How do you grip a protein surface where greasy side chains lie right beside charged ones? Hydrophobic groups gain from being buried, while charged groups pay for leaving water unless they find a partner. That is the problem posed by this site on a Flavobacteriaceae histidine kinase, possibly a single domain of it, and the candidate is a 65-residue helical minibinder. Every structure and outcome here is computed rather than measured.

The target: METPNLNYINDLSGDNQEFKNKLIGILKRELPLEVELYENELKNGDYIQAALAVHKLKHKVSILGLEKSYYIASDYEDNLKEKSLVLKEDFENLLKAMQEFVIQL

The starting binder: DEEAEDMLEFIIFLIRAAIRILEKIRRERRSGGGPDRRPFLRWIFEFLIELVETEIEEFIEYLEQ

In silico complex, binder last:
């Protein structure tokens, strides 16, 4: 089972710990806010805005090394544009794993 | 100004990181054994570029106070 990880962050940072710490700090601050935005747009029934919020979350899926699960975010974004909730539970489980991982960093 | 230097150094490192991702995309080979990673790597590139834009805006605002 694929889990969030720091493989890309470590590769990009090399031995630059200040860069790595700042990047992690940005993730800790932004991820909860972007998840909240997604949840609010979906709750309001604004599927286009929810899809835009998922689009932004896809970037954090990628930097957290989810090479195999990335299609969940991509396909769910497309589904939302068609007013479909297919993959909603899969995507939200992915978000939960990401938030739990980032909290512990 | 030490804070301005730290902000600029972060921006420069982000740009260099984005260039390294472009090199990964250029070197990515298509193979019959696995999926094409280039779409995924493009999203990492986009993440870095959006962050550069945000950090540049913050840097300029800092210099203008």
């Amino acid at each position: 089972m694929e889990t969030p990880n720091l493989n890309y962050i470590n590769d990009l940072s090399g031995d630059n710990q200040e860069f790595k710490n700042k990047l992690i700090g940005i993730l800790k601050r932004e991820l909860p806010l972007e998840v909240e935005l997604y949840e609010n747009e979906l709750k309001n029934g604004d599927y286009i805005q929810a899809a835009l919020a998922v689009h932004k979350l896809k970037h954090k899926v990628s930097i957290l090394g989810l090479e195999k699960s990335y299609y969940i975010a991509s396909d769910y974004e497309d589904n939302l544009k068609e007013k479909s909730l297919v993959l909603k539970e899969d995507f939200e489980n992915l978000l939960k794993a990401m938030q739990e991982f980032v909290i512990q960093l | 100004d030490e804070e301005a230097e730290d902000m600029l150094e972060f921006i420069i490192f982000l740009i260099r990181a984005a260039i390294r991702i472009l090199e990964k995309i250029r070197r990515e080979r298509r193979s019959g054994g696995g999926p094409d990673r280039r779409p995924f790597l493009r999203w990492i590139f986009e993440f870095l570029i959006e962050l550069v834009e945000t950090e540049i805006e913050e840097f300029i605002e800092y210099l203008e106070q």

The binder's first helix lies against target L12, F19 and I26, while its second runs past target Y8, H59, S62, I63 and Y70. Each trial makes a pair of edits to the baseline, meaning the best design so far, so neither edit can be judged alone.

Trial 1 makes R37K and F47R in the second helix, and the way I see it, they are a predicted loss for binding. Binder F47 packs against target L23, L27, H59 and I63. Arginine instead touches target I26 and pairs with E30, but sits near the like-charged K60. Binder K37 loses the arginine's links to target Y8 and E67, and the pose shifts. A salt bridge may be poor payment for that hydrophobic packing.

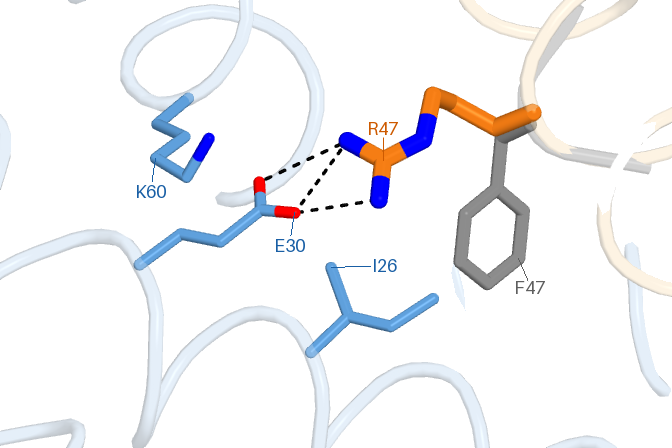
F47R near target I26, E30 and K60, with the old binder laid onto the new pose, the old side chain gray, the new one orange and target residues blue. Throughout, dashed lines are the polar contacts of just the one model drawn; the text goes by what most predictions agree on, which may be fewer bonds.

Trial 2 tries F10V and L48I, and the expected effect on affinity is strongly detrimental. In the first helix, binder F10 spans target F19, K22 and I26, whereas valine makes no lasting contact. Binder I48 still touches target L12, so I suspect the lost reach at position 10.

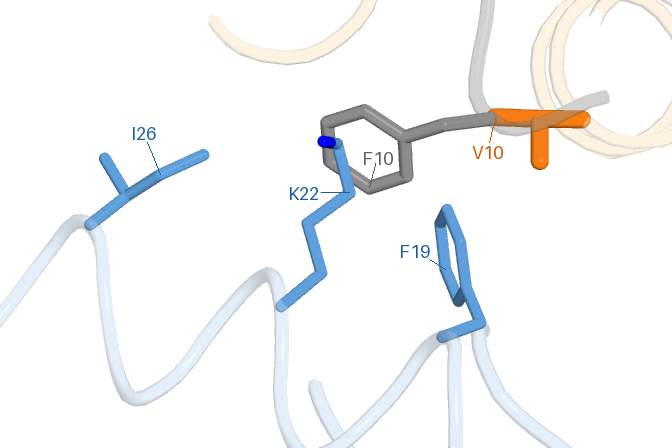
F10V with target F19, K22 and I26.

Trial 3 introduces I21L and F40E, which have no appreciable predicted effect on binding. Binder L21 lets go of target L12. Binder F40 covers target Y8, S62, G65, L66, E67 and Y70, while glutamate keeps only Y8 and the like-charged E67. New packing by binder W43 and I44 may compensate.

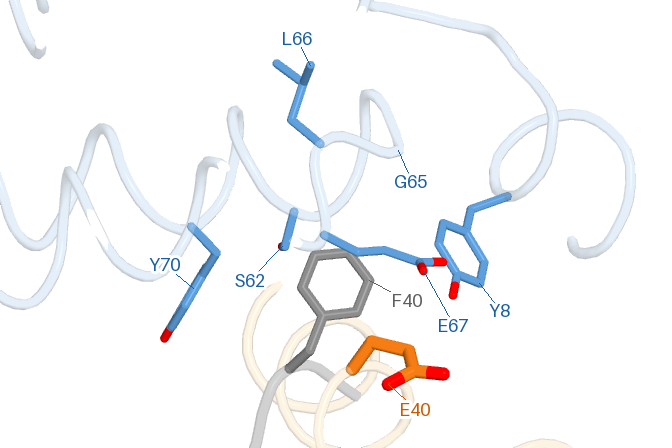
F40E with target Y8, S62, G65, L66, E67 and Y70.

In trial 4, F13W and L48M produce looser modelled binding than the baseline. Tryptophan keeps target S13 and F19 but loses N16, and methionine only grazes target L12. Binder L14 also comes off target F19, so the larger ring may fit awkwardly.

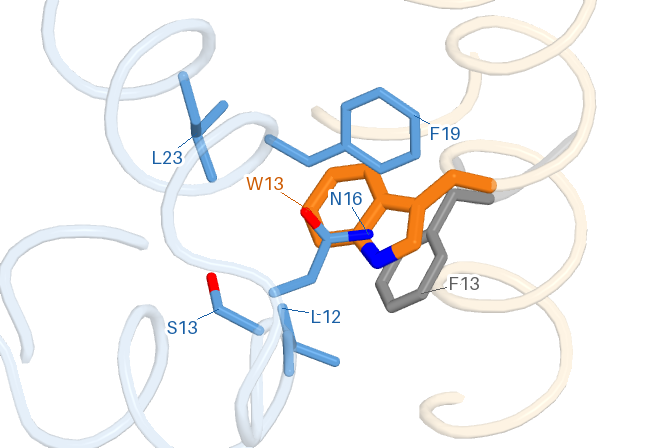
F13W with target L12, S13, N16, F19 and L23.

Trial 5 pairs I44E with L51F, which I read as a large predicted loss. Binder I44 rests on target Y8 and S62, and binder L51 on target I26. The variant cannot be placed with confidence, so its contacts are unknown. A buried carboxylate or a crowded ring could be responsible.

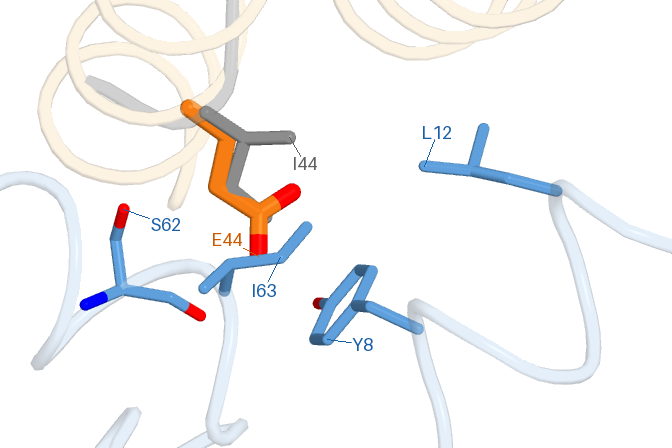
I44E with target Y8, L12, S62 and I63, the variant laid onto the earlier design's pose.

Trial 6 combines R37K and E46D, with no effect on affinity expected. This time the lysine keeps the salt bridge to target E67, though not the hydrogen bond to Y8. The shorter aspartate gives up binder E46's hydrogen bond to target H59. With lysine tolerated here, F47R becomes the likelier culprit in trial 1.

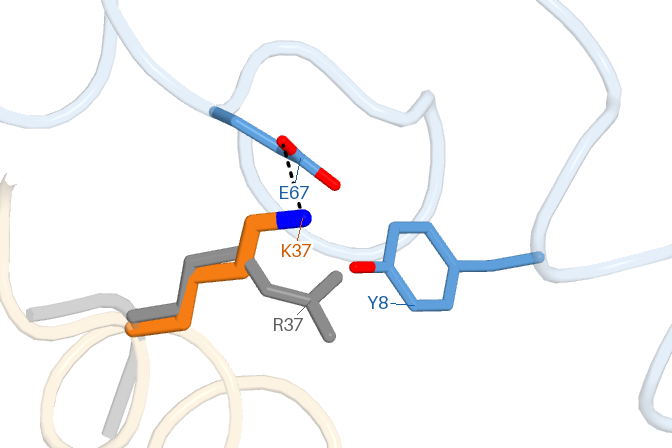
R37K with target Y8 and E67.

Trial 7 brings F13N and R20Q into the first helix, where they improve predicted binding. Asparagine retains only target F19 from the old ring's contacts. Binder R20 hydrogen-bonds to the backbone of target L12, whereas glutamine packs on L12 and bonds to target D11. Binder R16 takes over the L12 backbone, and binder A17 reaches target F19. Smaller polar side chains may let this helix settle better. Both edits join the baseline.

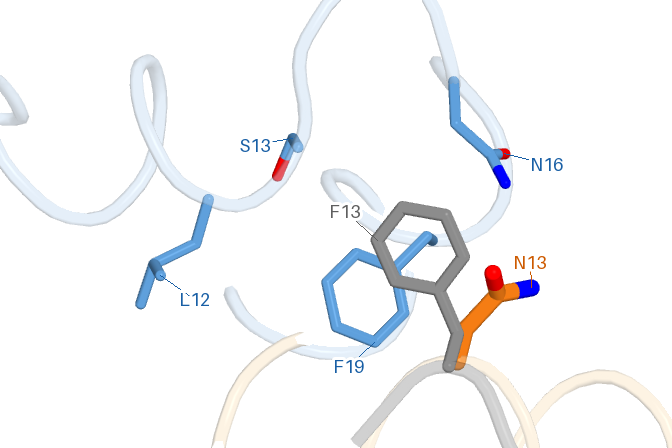
F13N with target L12, S13, N16 and F19.

In trial 8, D6S and L51A give modelled binding equivalent to the new baseline's. Serine replaces an aspartate lying near target E18 and hydrogen-bonds to target E18 and K22. Alanine scarcely reaches target I26, though binder F47 now does. Gains and losses may cancel, and the baseline stays.

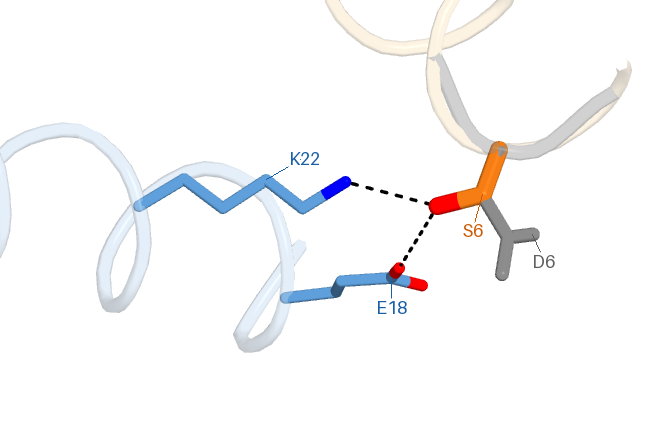
D6S with target E18 and K22.

Trial 9 makes N13I and I21M, to my eye a major predicted loss. Isoleucine still meets target F19, and methionine still meets target L12. However, binder R16 loses its bond to the target L12 backbone, and binder A17 leaves target F19. A branched side chain at 13 may disturb the helix's seating, though these changes hardly explain so large a drop.

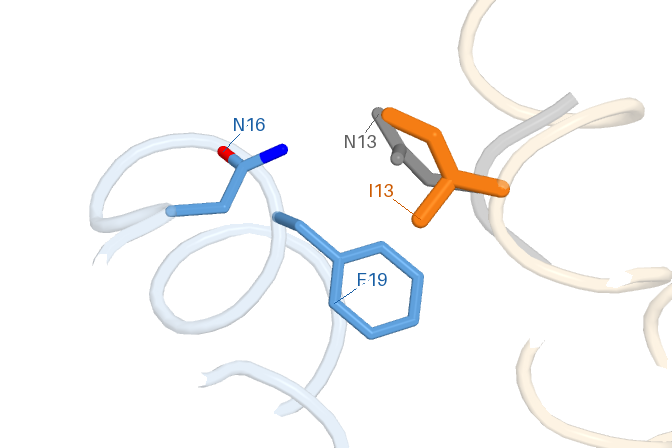
N13I with target N16 and F19.

Trial 10 tests W43Y and F47Y, and the expected effect on affinity is negligible. Binder Y43 keeps the packing on target H55, K58, H59 and Y70, moving its hydrogen bond from Y70 to H55. Binder Y47 keeps target L27, H59 and I63 and adds a bond to K60. Unlike arginine, tyrosine preserves the ring at 47, which is probably what counts.

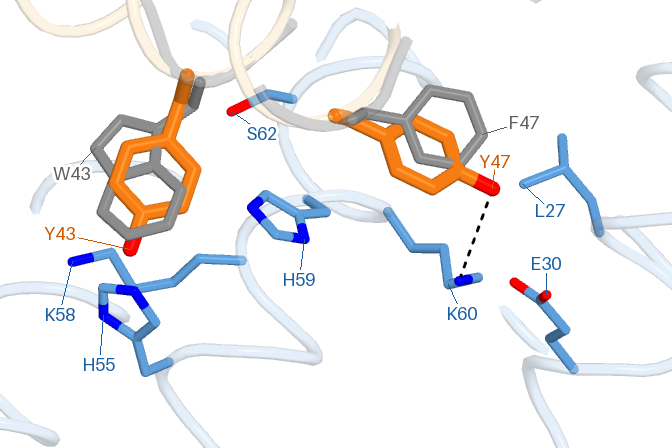
W43Y and F47Y with target L27, E30, H55, K58, H59, K60 and S62.

Trial 11 introduces I44V and E50A, which leave predicted binding about the same. Valine loses target Y8 and I63 but stays on S62, with a backbone hydrogen bond. Alanine drops binder E50's salt bridge to target K56, perhaps cheaply, since water competes well for surface charges.

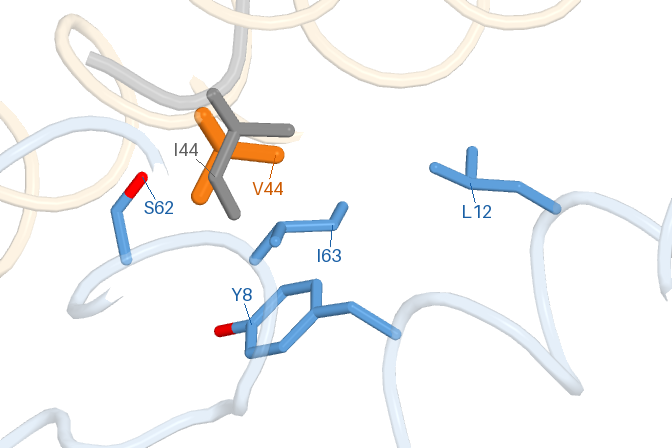
I44V with target Y8, L12, S62 and I63.

In trial 12, D6E and F10L produce modelled binding on a par with the baseline. Binder E6 makes no persistent contact, leaving the vicinity of target E18. Leucine loses target I26 but holds F19 and K22, which valine could not. Position 10 seems to need hydrophobic reach more than a ring.

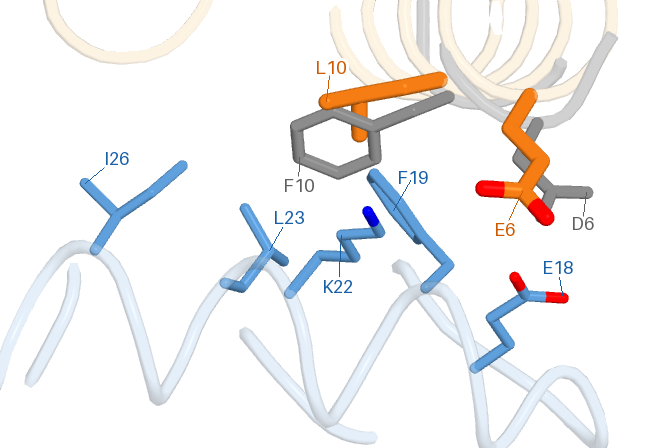
F10L and D6E with target E18, F19, K22, L23 and I26.

Trial 13 makes K24R and W43S, and as I see it they are a predicted gain. Arginine keeps the lysine's salt bridge to target D11. Serine gives up most of the tryptophan's packing, staying on target Y70, and hydrogen-bonds to H59, S62 and the backbone of K58. Binder D36 and P39 gain backbone bonds to target Y71 and Y70 respectively, and binder F10 reaches target L23. Removing bulk plausibly lets the second helix lie closer. Both edits enter the baseline.

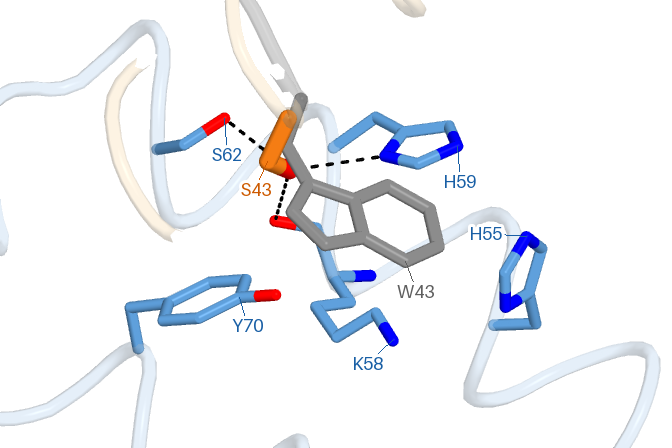
W43S with target H55, K58, H59, S62 and Y70.

Trial 14 tries F10E and S43Q, with a detrimental predicted effect on affinity. Glutamate abandons target F19, L23 and I26, keeping K22 and bringing its charge near E18. Glutamine packs on target K58, H59, S62 and Y70 but makes none of serine's hydrogen bonds. Either change could account for the drop.

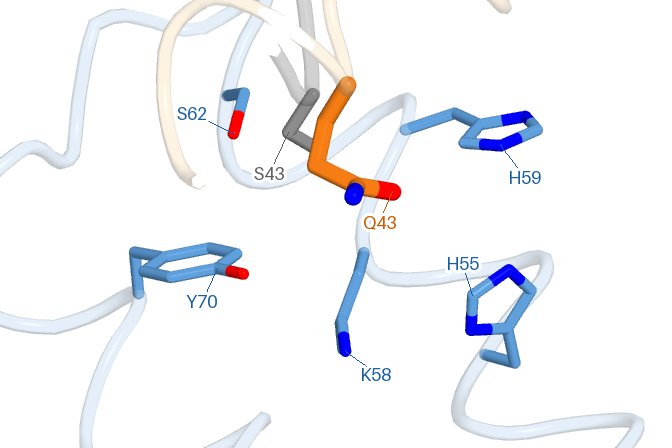
S43Q with target H55, K58, H59, S62 and Y70.

Trial 15 introduces D6S and D36G, which have no real effect on computed binding. Serine again hydrogen-bonds to target E18, while glycine, in the binder's loop, loses the backbone bond to target Y71. As in trial 8, removing the repulsion at position 6 comes with no net benefit.

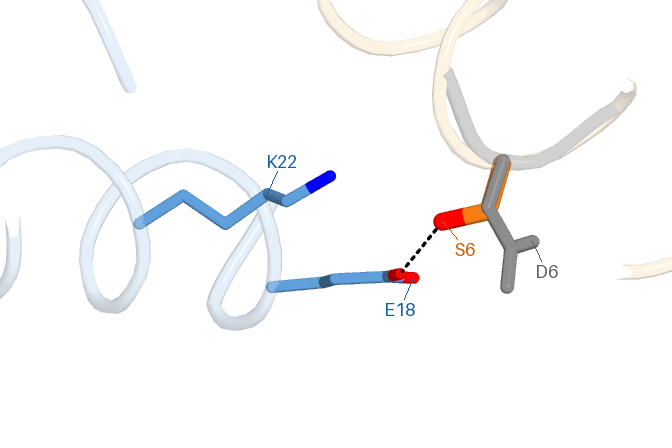
D6S with target E18 and K22.

In trial 16, R38E and P39R produce equivalent predicted binding. Binder position 38 has no stable contact with either charge. Arginine at 39 keeps target Y71 but loses the proline's packing and backbone bond with Y70. The start of the second helix appears forgiving.

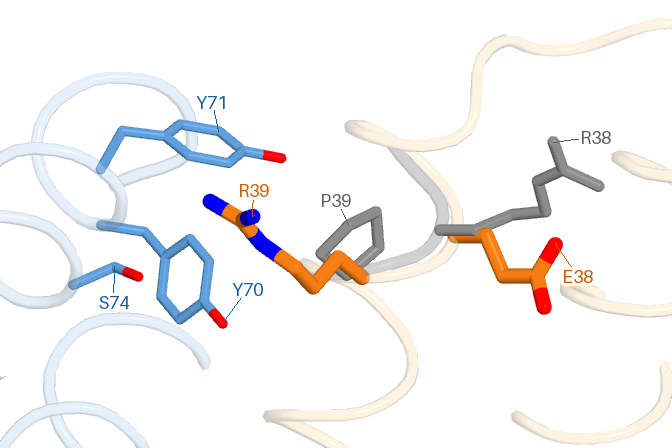
P39R and R38E with target Y70, Y71 and S74.

Trial 17 pairs A17V with L41A, which I count as a predicted loss. Valine touches target L12 and F19 just as alanine does, but binder R16 and Q20 lose their hold on L12. Binder L41 only brushes target Y8, and alanine misses it altogether. My guess is that valine props the first helix away from the target.

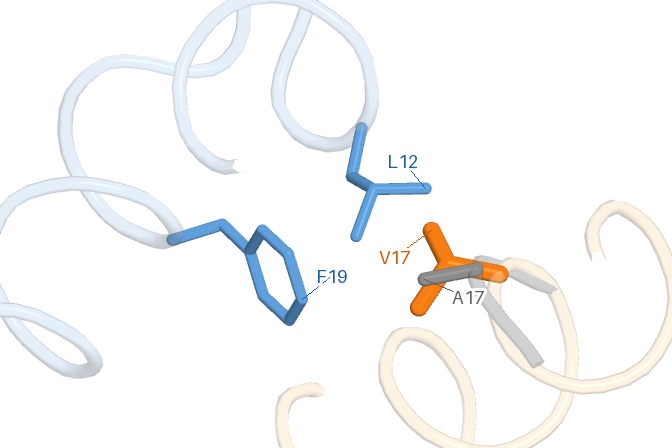
A17V with target L12 and F19.

Trial 18 combines D36G and R37H, and no effect on affinity is expected. Glycine keeps the backbone bond to target Y71 this time. Histidine merely packs against target E67, giving up that salt bridge and the bond to Y8, so arginine seems dispensable here.

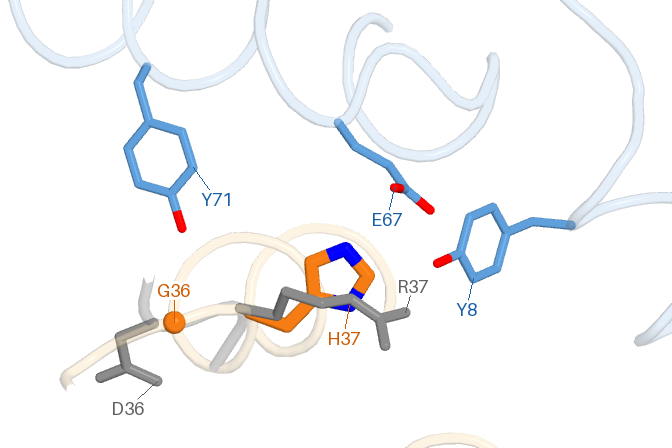
R37H and D36G with target Y8, E67 and Y71.

Trial 19 introduces R24K and F40W, which leave modelled binding essentially unchanged. Lysine still pairs with target D11. Tryptophan loses target S62, G65 and L66, keeps Y70 and Y71, and hydrogen-bonds to Y8 and E67. That lysine serves here hints, without proving it, that W43S drives the predicted gain in trial 13.

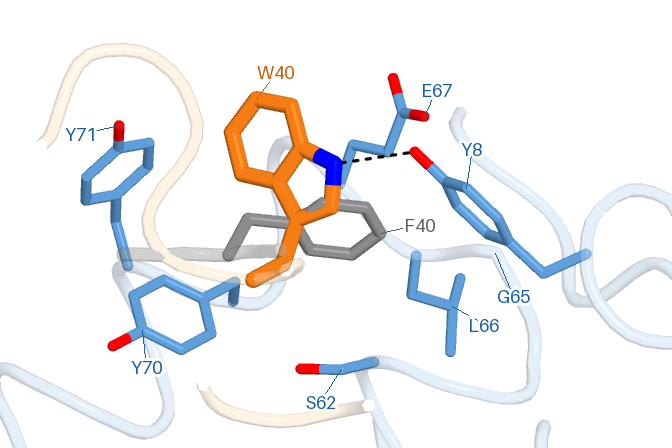
F40W with target Y8, S62, G65, L66, E67, Y70 and Y71.

The best design overall comes from trial 13 and carries F13N, R20Q, K24R and W43S. It is predicted to bind better than the starting binder, with a confidently modelled interface.

Its sequence: DEEAEDMLEFIINLIRAAIQILERIRRERRSGGGPDRRPFLRSIFEFLIELVETEIEEFIEYLEQ

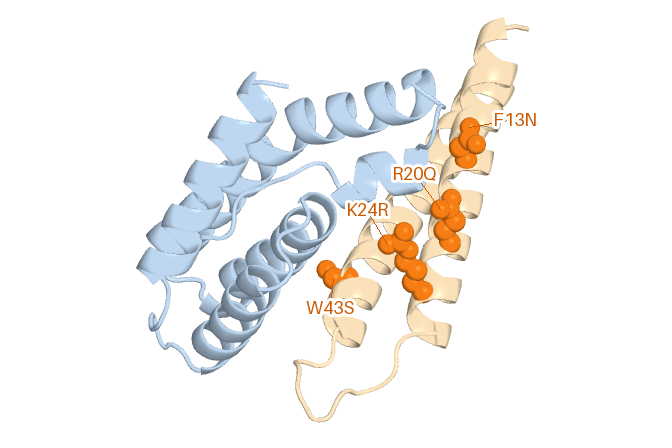
The whole final complex, with the target pale blue, the binder pale orange and side chains that differ from the start as orange spheres.

So what does this target want? With the caveat that every edit comes paired, the predictions favor hydrophobic anchors flanked by compact side chains. Binder position 10 needs to reach target F19, as phenylalanine and leucine do. Position 47 suits an aromatic ring against target L27, H59 and I63, and position 44 an aliphatic residue against target S62. Position 40 covers a broad patch between target Y8 and Y70, yet tolerates quite different replacements.

Around those anchors, the predictions favor asparagine at binder position 13, alanine at 17 and glutamine at 20, facing target D11, L12 and F19. They also favor serine at 43, hydrogen-bonding to target K58, H59 and S62. A positive residue at 24 pairs with target D11, while the charges at 6, 37, 38 and 50 appear to matter little. The things to avoid are charge at 10, 44 or 47, a side chain too short at 10, and extra bulk at 13, 17 or 43.